A binder for this site on the coenzyme PQQ synthesis protein D (PqqD) of Eubacteriales faced a mixed surface of helices and loops. Acidic and basic side chains lay among aromatic, aliphatic and small polar ones, so covering the nonpolar parts risked burying polar groups without partners.

The target sequence was: MIRKDLTIRYACGSYWIISTDVHLCTDASYHAPVMTNEAGYHIWNCLKKHFSIEETAETISGLYHISYENALQDTKEFILLLKQNGCMEEL

The binder, a nanobody, started as: QVQLVESGGGSVQAGGSLRLSCAASGSGEIFLYMGWYRQAPGKQRELVAAINDNGGPRYADFVKGRFTISRDNAKNTVYLQMNSLKPEDTAVYYCKAISVDYEDYPNFEMYWGQGTQVTVSS

Predicted structure:
């Protein structure tokens, strides 16, 4: 589950996951905006709407005309990025 | 605003065939993905087959070549041709669609149909 205090915005040719909560900036696991690309933006939107990893991969596969397996890998990699940067809620 | 209407379910003897149809309604919607899921009593809903608007089909392992998914993009309709049916295929079959709406910015929505009963008797 993505943290509810996070949003994603397009700026300077990239997508940025940012916090609207100032106190998040003091969290040892999250210190700066997280940069991603257009594919990451679409994965983000799916996850924010509570799509499963599989449903997200189905969506990305259709959107970019790539195999389900490649889309699933991309989705898993994006989720790992979120976890490594403190963007996921515990539970 | 999007509605998924399934049809083609019913009762058939083992070895028989059925063709399911699911039509999606909605103005200005683009359906990136359409698929079929099933749920037998006491079991979790599981994927049967899925197809995106430009990609190839994807099937659950249990299908083993017996079912064929196809879609008609002009009608926003997905079909499931079910051959060599087995009693184990007895379930409620649900249509699923994932749409994108470009009104403000790409927005994805997931829709489920009401389900259609498939019963395969020995």
């Amino acid at each position: 589950m993505i943290r509810k205090d996070l949003t994603i915005r397009y700026a300077c040719g990239s997508y940025w996951i940012i916090s609207t909560d100032v106190h998040l900036c003091t969290d040892a696991s999250y210190h700066a905006p997280v940069m991603t690309n257009e594919a990451g933006y679409h994965i983000w939107n799916c996850l924010k709407k509570h799509f499963s990893i599989e449903e997200t991969a189905e969506t990305i596969s259709g959107l970019y005309h790539i195999s389900y397996e490649n889309a699933l890998q991309d989705t898993k990699e994006f989720i790992l990025l979120l976890k490594q940067n403190g963007c996921m809620e515990e539970l | 605003q999007v509605q998924l209407v399934e049809s083609g379910g019913g009762s058939v003897q083992a070895g028989g065939s059925l063709r399911l149809s699911c039509a999606a309604s909605g103005s200005g919607e683009i359906f990136l993905y359409m698929g079929w899921y099933r749920q037998a009593p006491g079991k979790q809903r599981e994927l049967v087959a899925a197809i995106n608007d430009n990609g190839g089909p994807r099937y659950a392992d249990f299908v083993k070549g017996r079912f064929t998914i196809s879609r008609d993009n002009a009608k926003n309709t997905v079909y499931l041709q079910m051959n060599s049916l087995k009693p184990e295929d007895t379930a409620v079959y649900y249509c699923k669609a994932i749409s994108v709406d470009y009104e403000d910015y790409p927005n994805f929505e997931m829709y489920w149909g009401q389900g259609t009963q498939v019963t395969v008797s020995s």

All structures and binding outcomes here were computed, and none was measured. Numbering runs sequentially along each chain, without an antibody scheme. Each candidate was compared with the incumbent, the best design so far. Changes always refer to the binder, whose variable loops are called CDRs.

## Candidate 1: Y33E, N52P

Y33E altered CDR1 and N52P altered CDR2 of a starting design with no reliable pose from which to read contacts. Predicted affinity fell. The candidate also lacked a dependable placement, leaving the cause unknown.

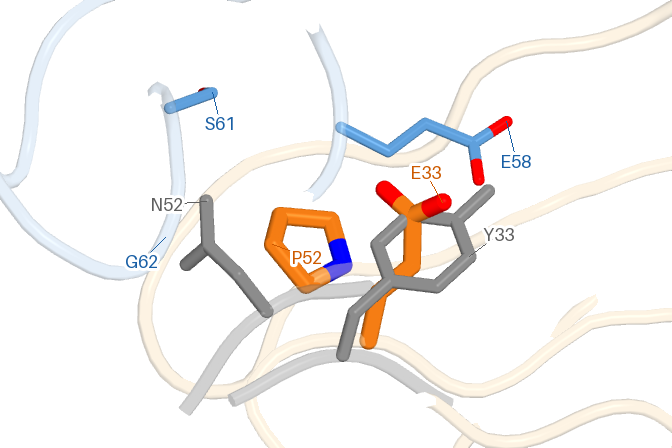
Y33E and N52P near target E58, S61 and G62, with old side chains gray, new ones orange and target residues blue. The close-ups each come from a single predicted structure, whose polar contacts are dashed; the text counts only contacts that most of the models share.

## Candidate 2: Y105I, N107H, M110P

Y105I, N107H and M110P replaced CDR3 residues whose partners were likewise unknown. The candidate underperformed in silico. Its position remained uncertain, so no contact explained the loss.

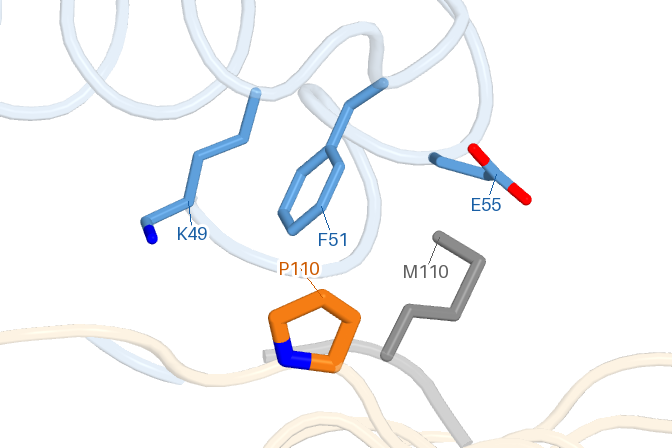
M110P near target K49, F51 and E55.

## Candidate 3: D53N

D53N turned a CDR2 carboxylate, with no assignable contacts, into an amide. This was predicted to be advantageous, and the candidate became the incumbent. A credible pose emerged, with N53 grazing target G62 and H65, though such light contact hardly explained the gain.

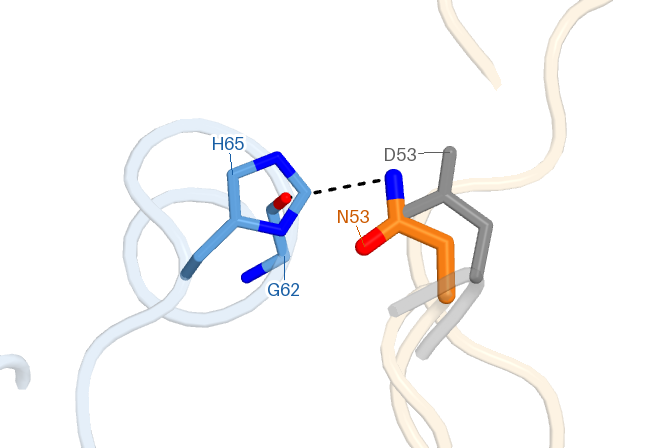
D53N beside target G62 and H65.

## Candidate 4: E109F

E109F replaced a CDR3 glutamate that formed a salt bridge with target K49. The change was predicted to weaken binding. No trustworthy pose remained, suggesting that the charge pair, which phenylalanine cannot form, had helped position the loop.

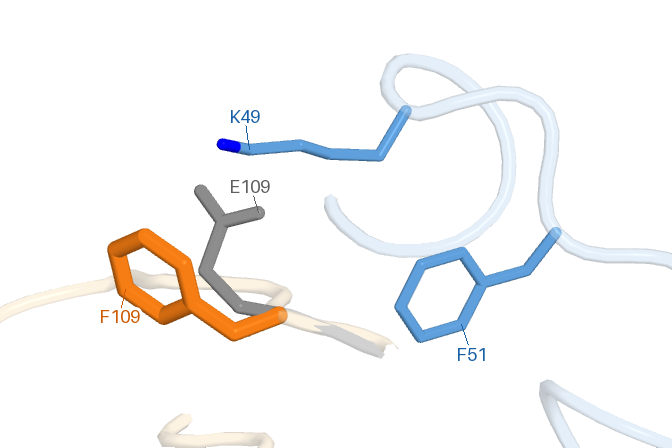
E109F near target K49 and F51, with the variant superimposed on the earlier pose.

## Candidate 5: N53D, R58N

In CDR2, N53D restored aspartate where asparagine brushed target G62 and H65, while R58N removed an arginine resting against target Y68. The pair came out behind in the prediction. The pose became unreliable, and either change could have been responsible.

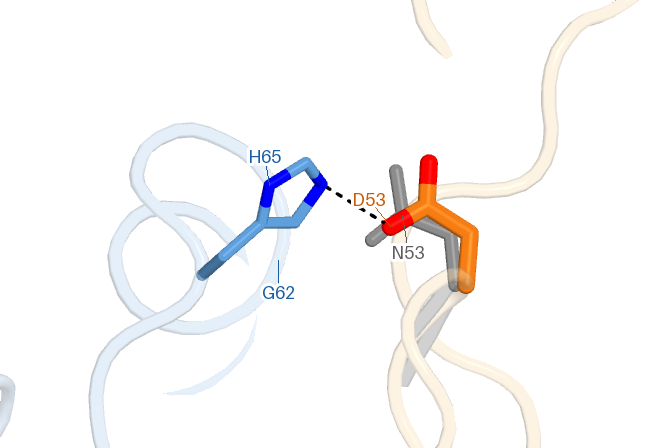
N53D near target G62 and H65.

## Candidate 6: N54G, P106A, F108P

N54G removed a CDR2 side chain lying against target H65. In CDR3, P106A replaced a proline skimming target Y41 and N45, and F108P a ring contacting target H42, N45, C46, F51, T59 and L63. Predicted affinity rose sharply, and this became the incumbent.

G54 only grazed H65, while P108 sat against target K49, F51 and T59. A106 packed on Y41 and made a backbone hydrogen bond to N45, perhaps helped by the amide hydrogen that proline lacks. Binder M110 left F51, but L32 reached target T59, and Y33 and N52 engaged target S61. The loops may have seated better together, though no change could be credited alone.

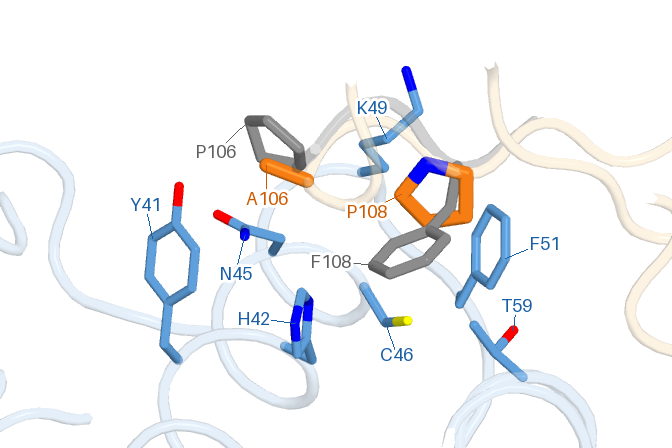
F108P and P106A among target Y41, H42, N45, C46, K49, F51 and T59.

## Candidate 7: Y33N, P108Y

Y33N replaced a ring packed against target E58 and S61, and P108Y a proline against target K49, F51 and T59. The combination was predicted to be damaging. Y108 spread widely and hydrogen-bonded to target H42 and K49, but N33 kept only E58, and binder N52 and R58 lost hydrogen bonds to target S61 and Y68. The local gains apparently failed to offset these losses.

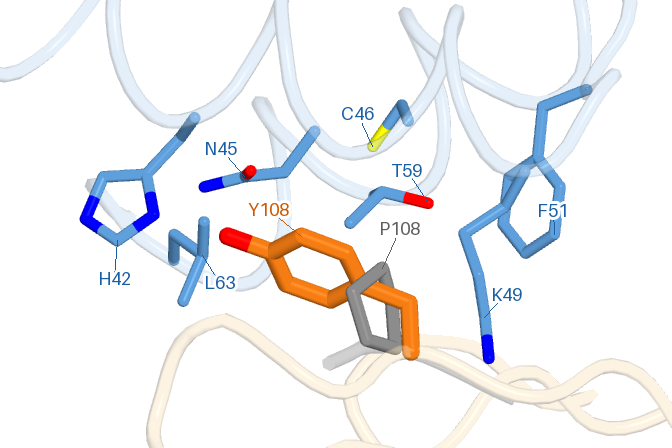
P108Y among target H42, N45, C46, K49, F51, T59 and L63.

## Candidate 8: N53D

N53D came alone, at an asparagine that now packed on target G62 and hydrogen-bonded to H65. It was predicted to be tolerated, with no clear difference, and the incumbent stayed. D53 kept the H65 bond, although the G62 contact and binder Y33's contact with target S61 lapsed. The amide's earlier advantage thus seemed to depend on the surrounding loops.

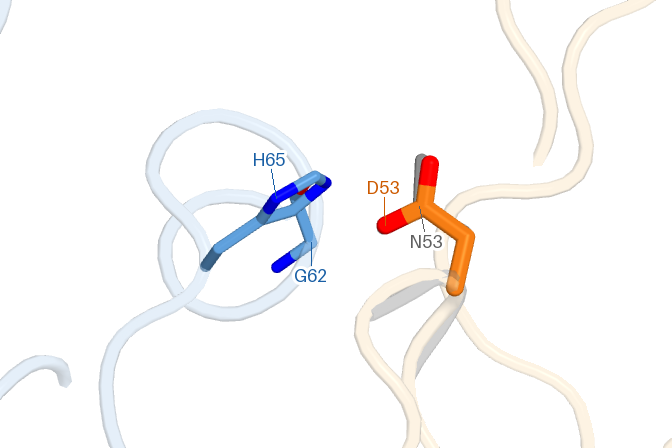
N53D beside target G62 and H65.

## Candidate 9: G54Q, N107A

G54Q added a side chain where glycine grazed target H65, and N107A removed an amide hydrogen-bonded to target K49. Predicted affinity fell. Q54 packed and bonded with H65, but binder N53 lost its own bond there, N52 lost the target's I66 backbone, and A107 scarcely reached K49. Glutamine may have displaced its neighbors, or the lost lysine bond may have mattered more.

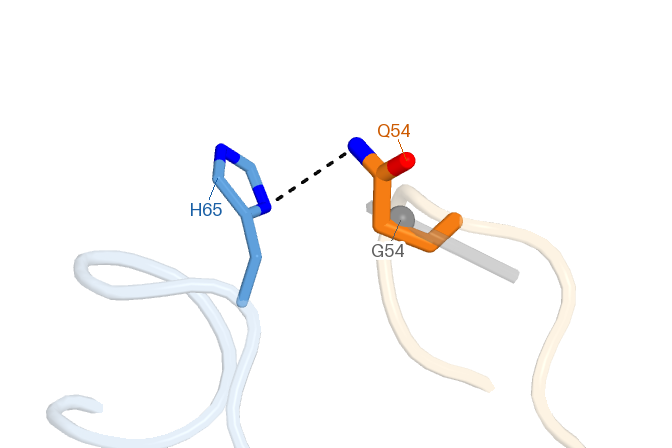
G54Q beside target H65.

## Candidate 10: Y102F, A106P, P108F

Y102F altered a CDR3 residue without a steady partner. A106P and P108F reverted the alanine on target Y41 and N45 and the proline on target K49, F51 and T59. The candidate came out far behind in the prediction.

F102 brushed target L63, P106 packed on target Y41 and H42 without the N45 bond, and F108 regained its broad footprint. Binder L32, Y33 and N52 all lost contacts, suggesting that this CDR3 hindered the other loops' fit.

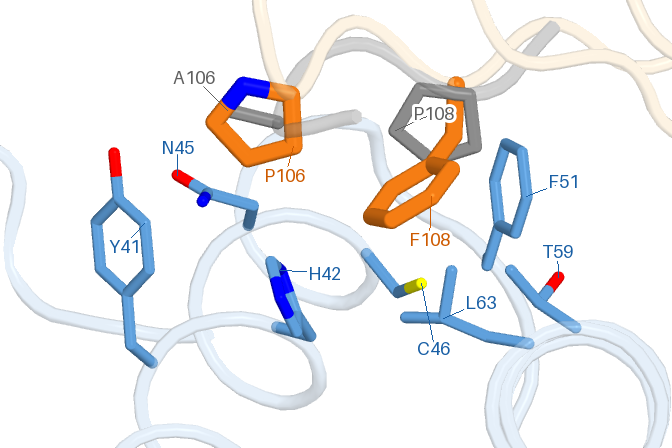
P108F and A106P among target Y41, H42, N45, C46, F51, T59 and L63.

## Candidate 11: Y33R, N107E

Y33R replaced the ring on target E58 and S61, and N107E the amide bonded to target K49. Together they were predicted to weaken binding greatly. E107 formed a salt bridge with K49, yet R33 packed only on E58, and binder N52 and N53 lost hydrogen bonds. Complementary charges apparently could not compensate for a loosened CDR2.

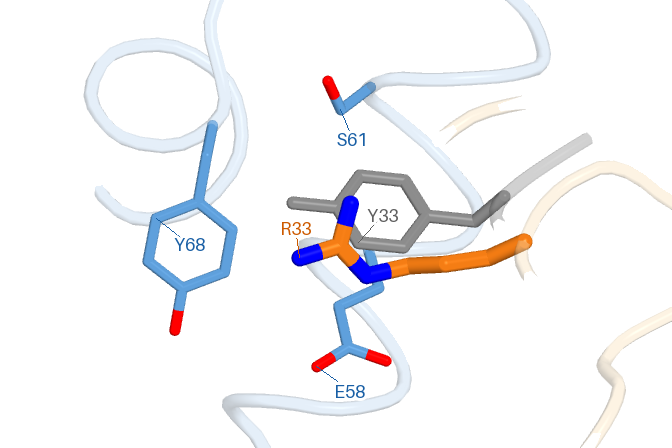
Y33R near target E58, S61 and Y68.

## Candidate 12: Y33T, N52L, I98K

Y33T shortened the residue on target E58 and S61, and N52L removed an amide bonded to target S61 and the I66 backbone. I98K put a charge where CDR3 packed on target E58 and T59. Predicted affinity dropped steeply. Without a dependable pose, lost packing and lost hydrogen bonds both remained plausible causes.

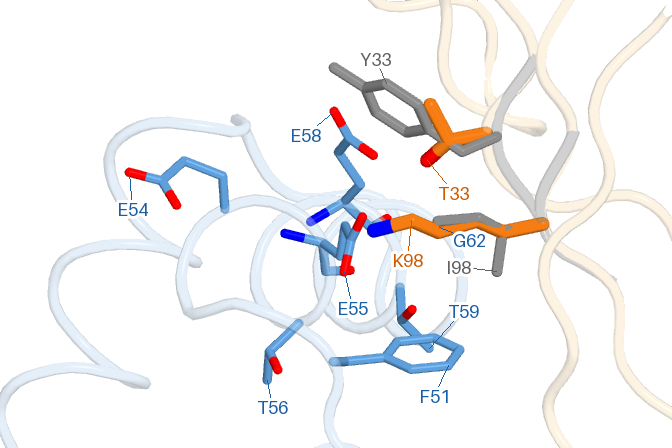
I98K and Y33T near target F51, E54, E55, T56, E58, T59 and G62, with the variant superimposed on the earlier pose.

## Candidate 13: Y33R, Y105G

Y33R again replaced the tyrosine on target E58 and S61, now alongside Y105G, which removed a ring from target L63. The candidate underperformed badly in silico. G105 made a backbone hydrogen bond to target H42, but R33 kept only E58, and binder L32, N52 and N53 shed contacts. Removing both rings may have cost too much packing.

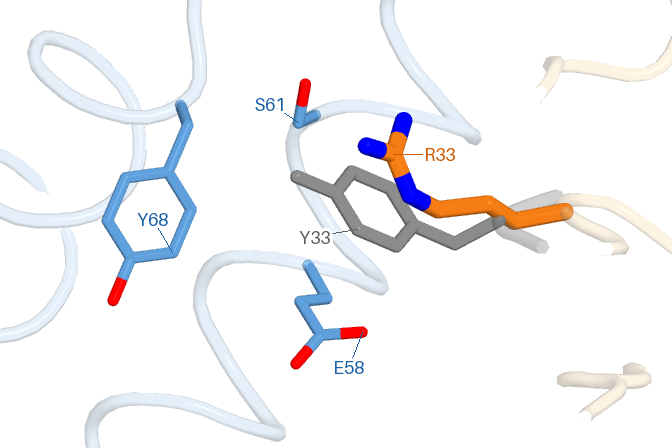
Y33R near target E58, S61 and Y68.

## Candidate 14: Y33L, N52R

Y33L put an aliphatic side chain in place of the ring on target E58 and S61, while N52R lengthened the residue bonded to target S61 and I66. The pair was predicted to be highly damaging. R52 preserved those bonds, but L33 missed S61, and binder N53 and R58 lost their bonds to target H65 and Y68. Arginine may have crowded CDR2, or leucine supported it poorly.

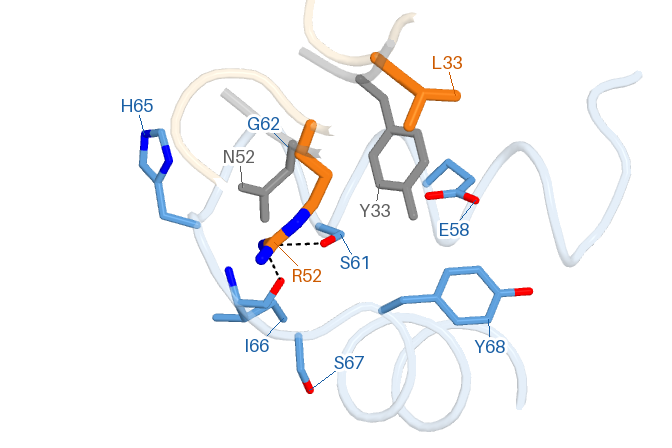
N52R and Y33L near target E58, S61, G62, H65, I66, S67 and Y68.

## Candidate 15: I98Y, Y105F

I98Y enlarged the residue against target E58 and T59, and Y105F removed the hydroxyl from the ring on target L63. Predicted affinity fell a long way. No reliable pose survived; crowding at position 98 was a possible but unisolated cause.

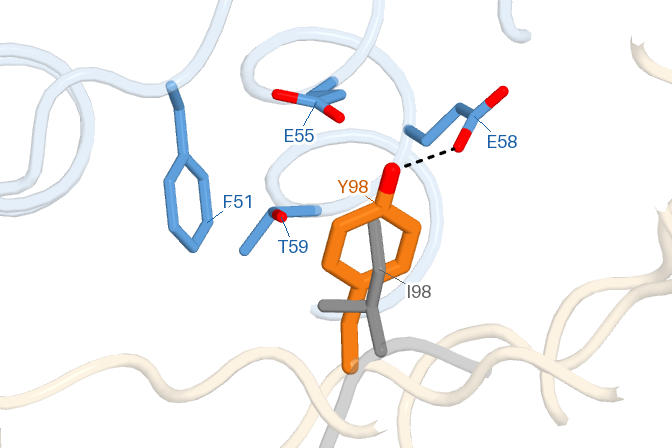
I98Y near target F51, E55, E58 and T59.

## Candidate 16: G56L, Y105L

G56L added a side chain at a CDR2 position with no steady contact, and Y105L replaced the ring on target L63. The candidate outperformed the incumbent in silico and succeeded it. L56 packed on target I66 and S67, while L105 lightly touched target H42 and L63. Binder M110 regained target F51, and I98 left target T59. New nonpolar packing by L56 was a plausible reason, though neither change was tested alone.

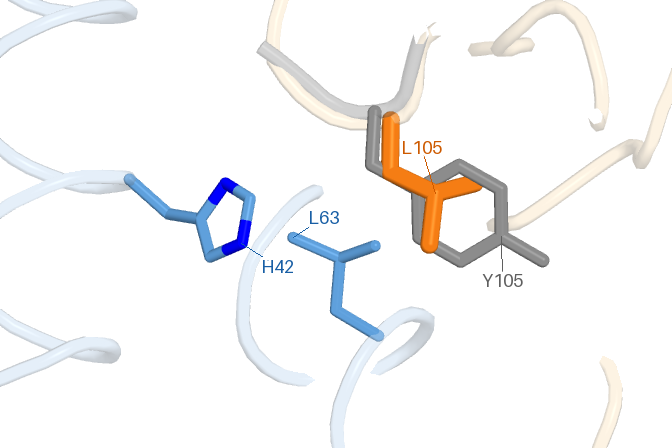
Y105L beside target H42 and L63.

## Candidate 17: M110L

M110L replaced a CDR3 methionine lying against target F51 and E55. Predicted affinity was essentially unchanged, and the incumbent stayed. L110 kept only E55, suggesting that this position's contact with F51 contributed little.

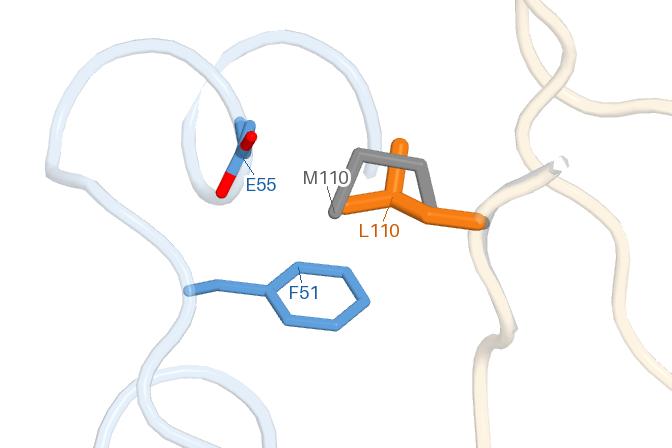
M110L near target F51 and E55.

## The resulting design

Candidate 16 was the best overall, carrying D53N, N54G, G56L, Y105L, P106A and F108P. It came out far ahead of the start in the prediction, with a moderately confident interface.

Its sequence was: QVQLVESGGGSVQAGGSLRLSCAASGSGEIFLYMGWYRQAPGKQRELVAAINNGGLPRYADFVKGRFTISRDNAKNTVYLQMNSLKPEDTAVYYCKAISVDYEDLANPEMYWGQGTQVTVSS

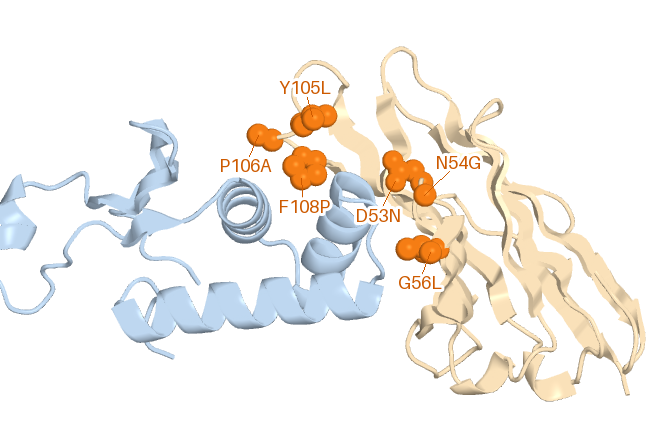
The final complex, with the target pale blue, the binder pale orange and side chains differing from the start as orange spheres.

## What the target wanted

The predictions favored charged partners for the target's charges: binder E109 paired with target K49, K96 with E55 and E58, and R58 with E58. Only E109 among these was changed alone. Binder N107 and framework Y37 added hydrogen bonds to target K49 and E58, respectively.

Along target S61 to Y68, the favored CDR2 offered compact polar groups, with asparagine at 52 and asparagine or, in the later setting, aspartate at 53, followed by glycine at 54 and leucine at 56. Binder L32, Y33 and I98 packed along the target helix from E58 to L63. In CDR3, the predictions favored small A106 against target Y41 and P108 against target F51 and T59, and accepted methionine or leucine at 110.

They argued against removing the acid at 109 and, with the caution that these changes came in groups, against replacing Y33, N52 or I98 or introducing an aromatic ring at 108. Richer contacts at one position repeatedly accompanied weaker predicted binding when CDR2 lost its hydrogen bonds.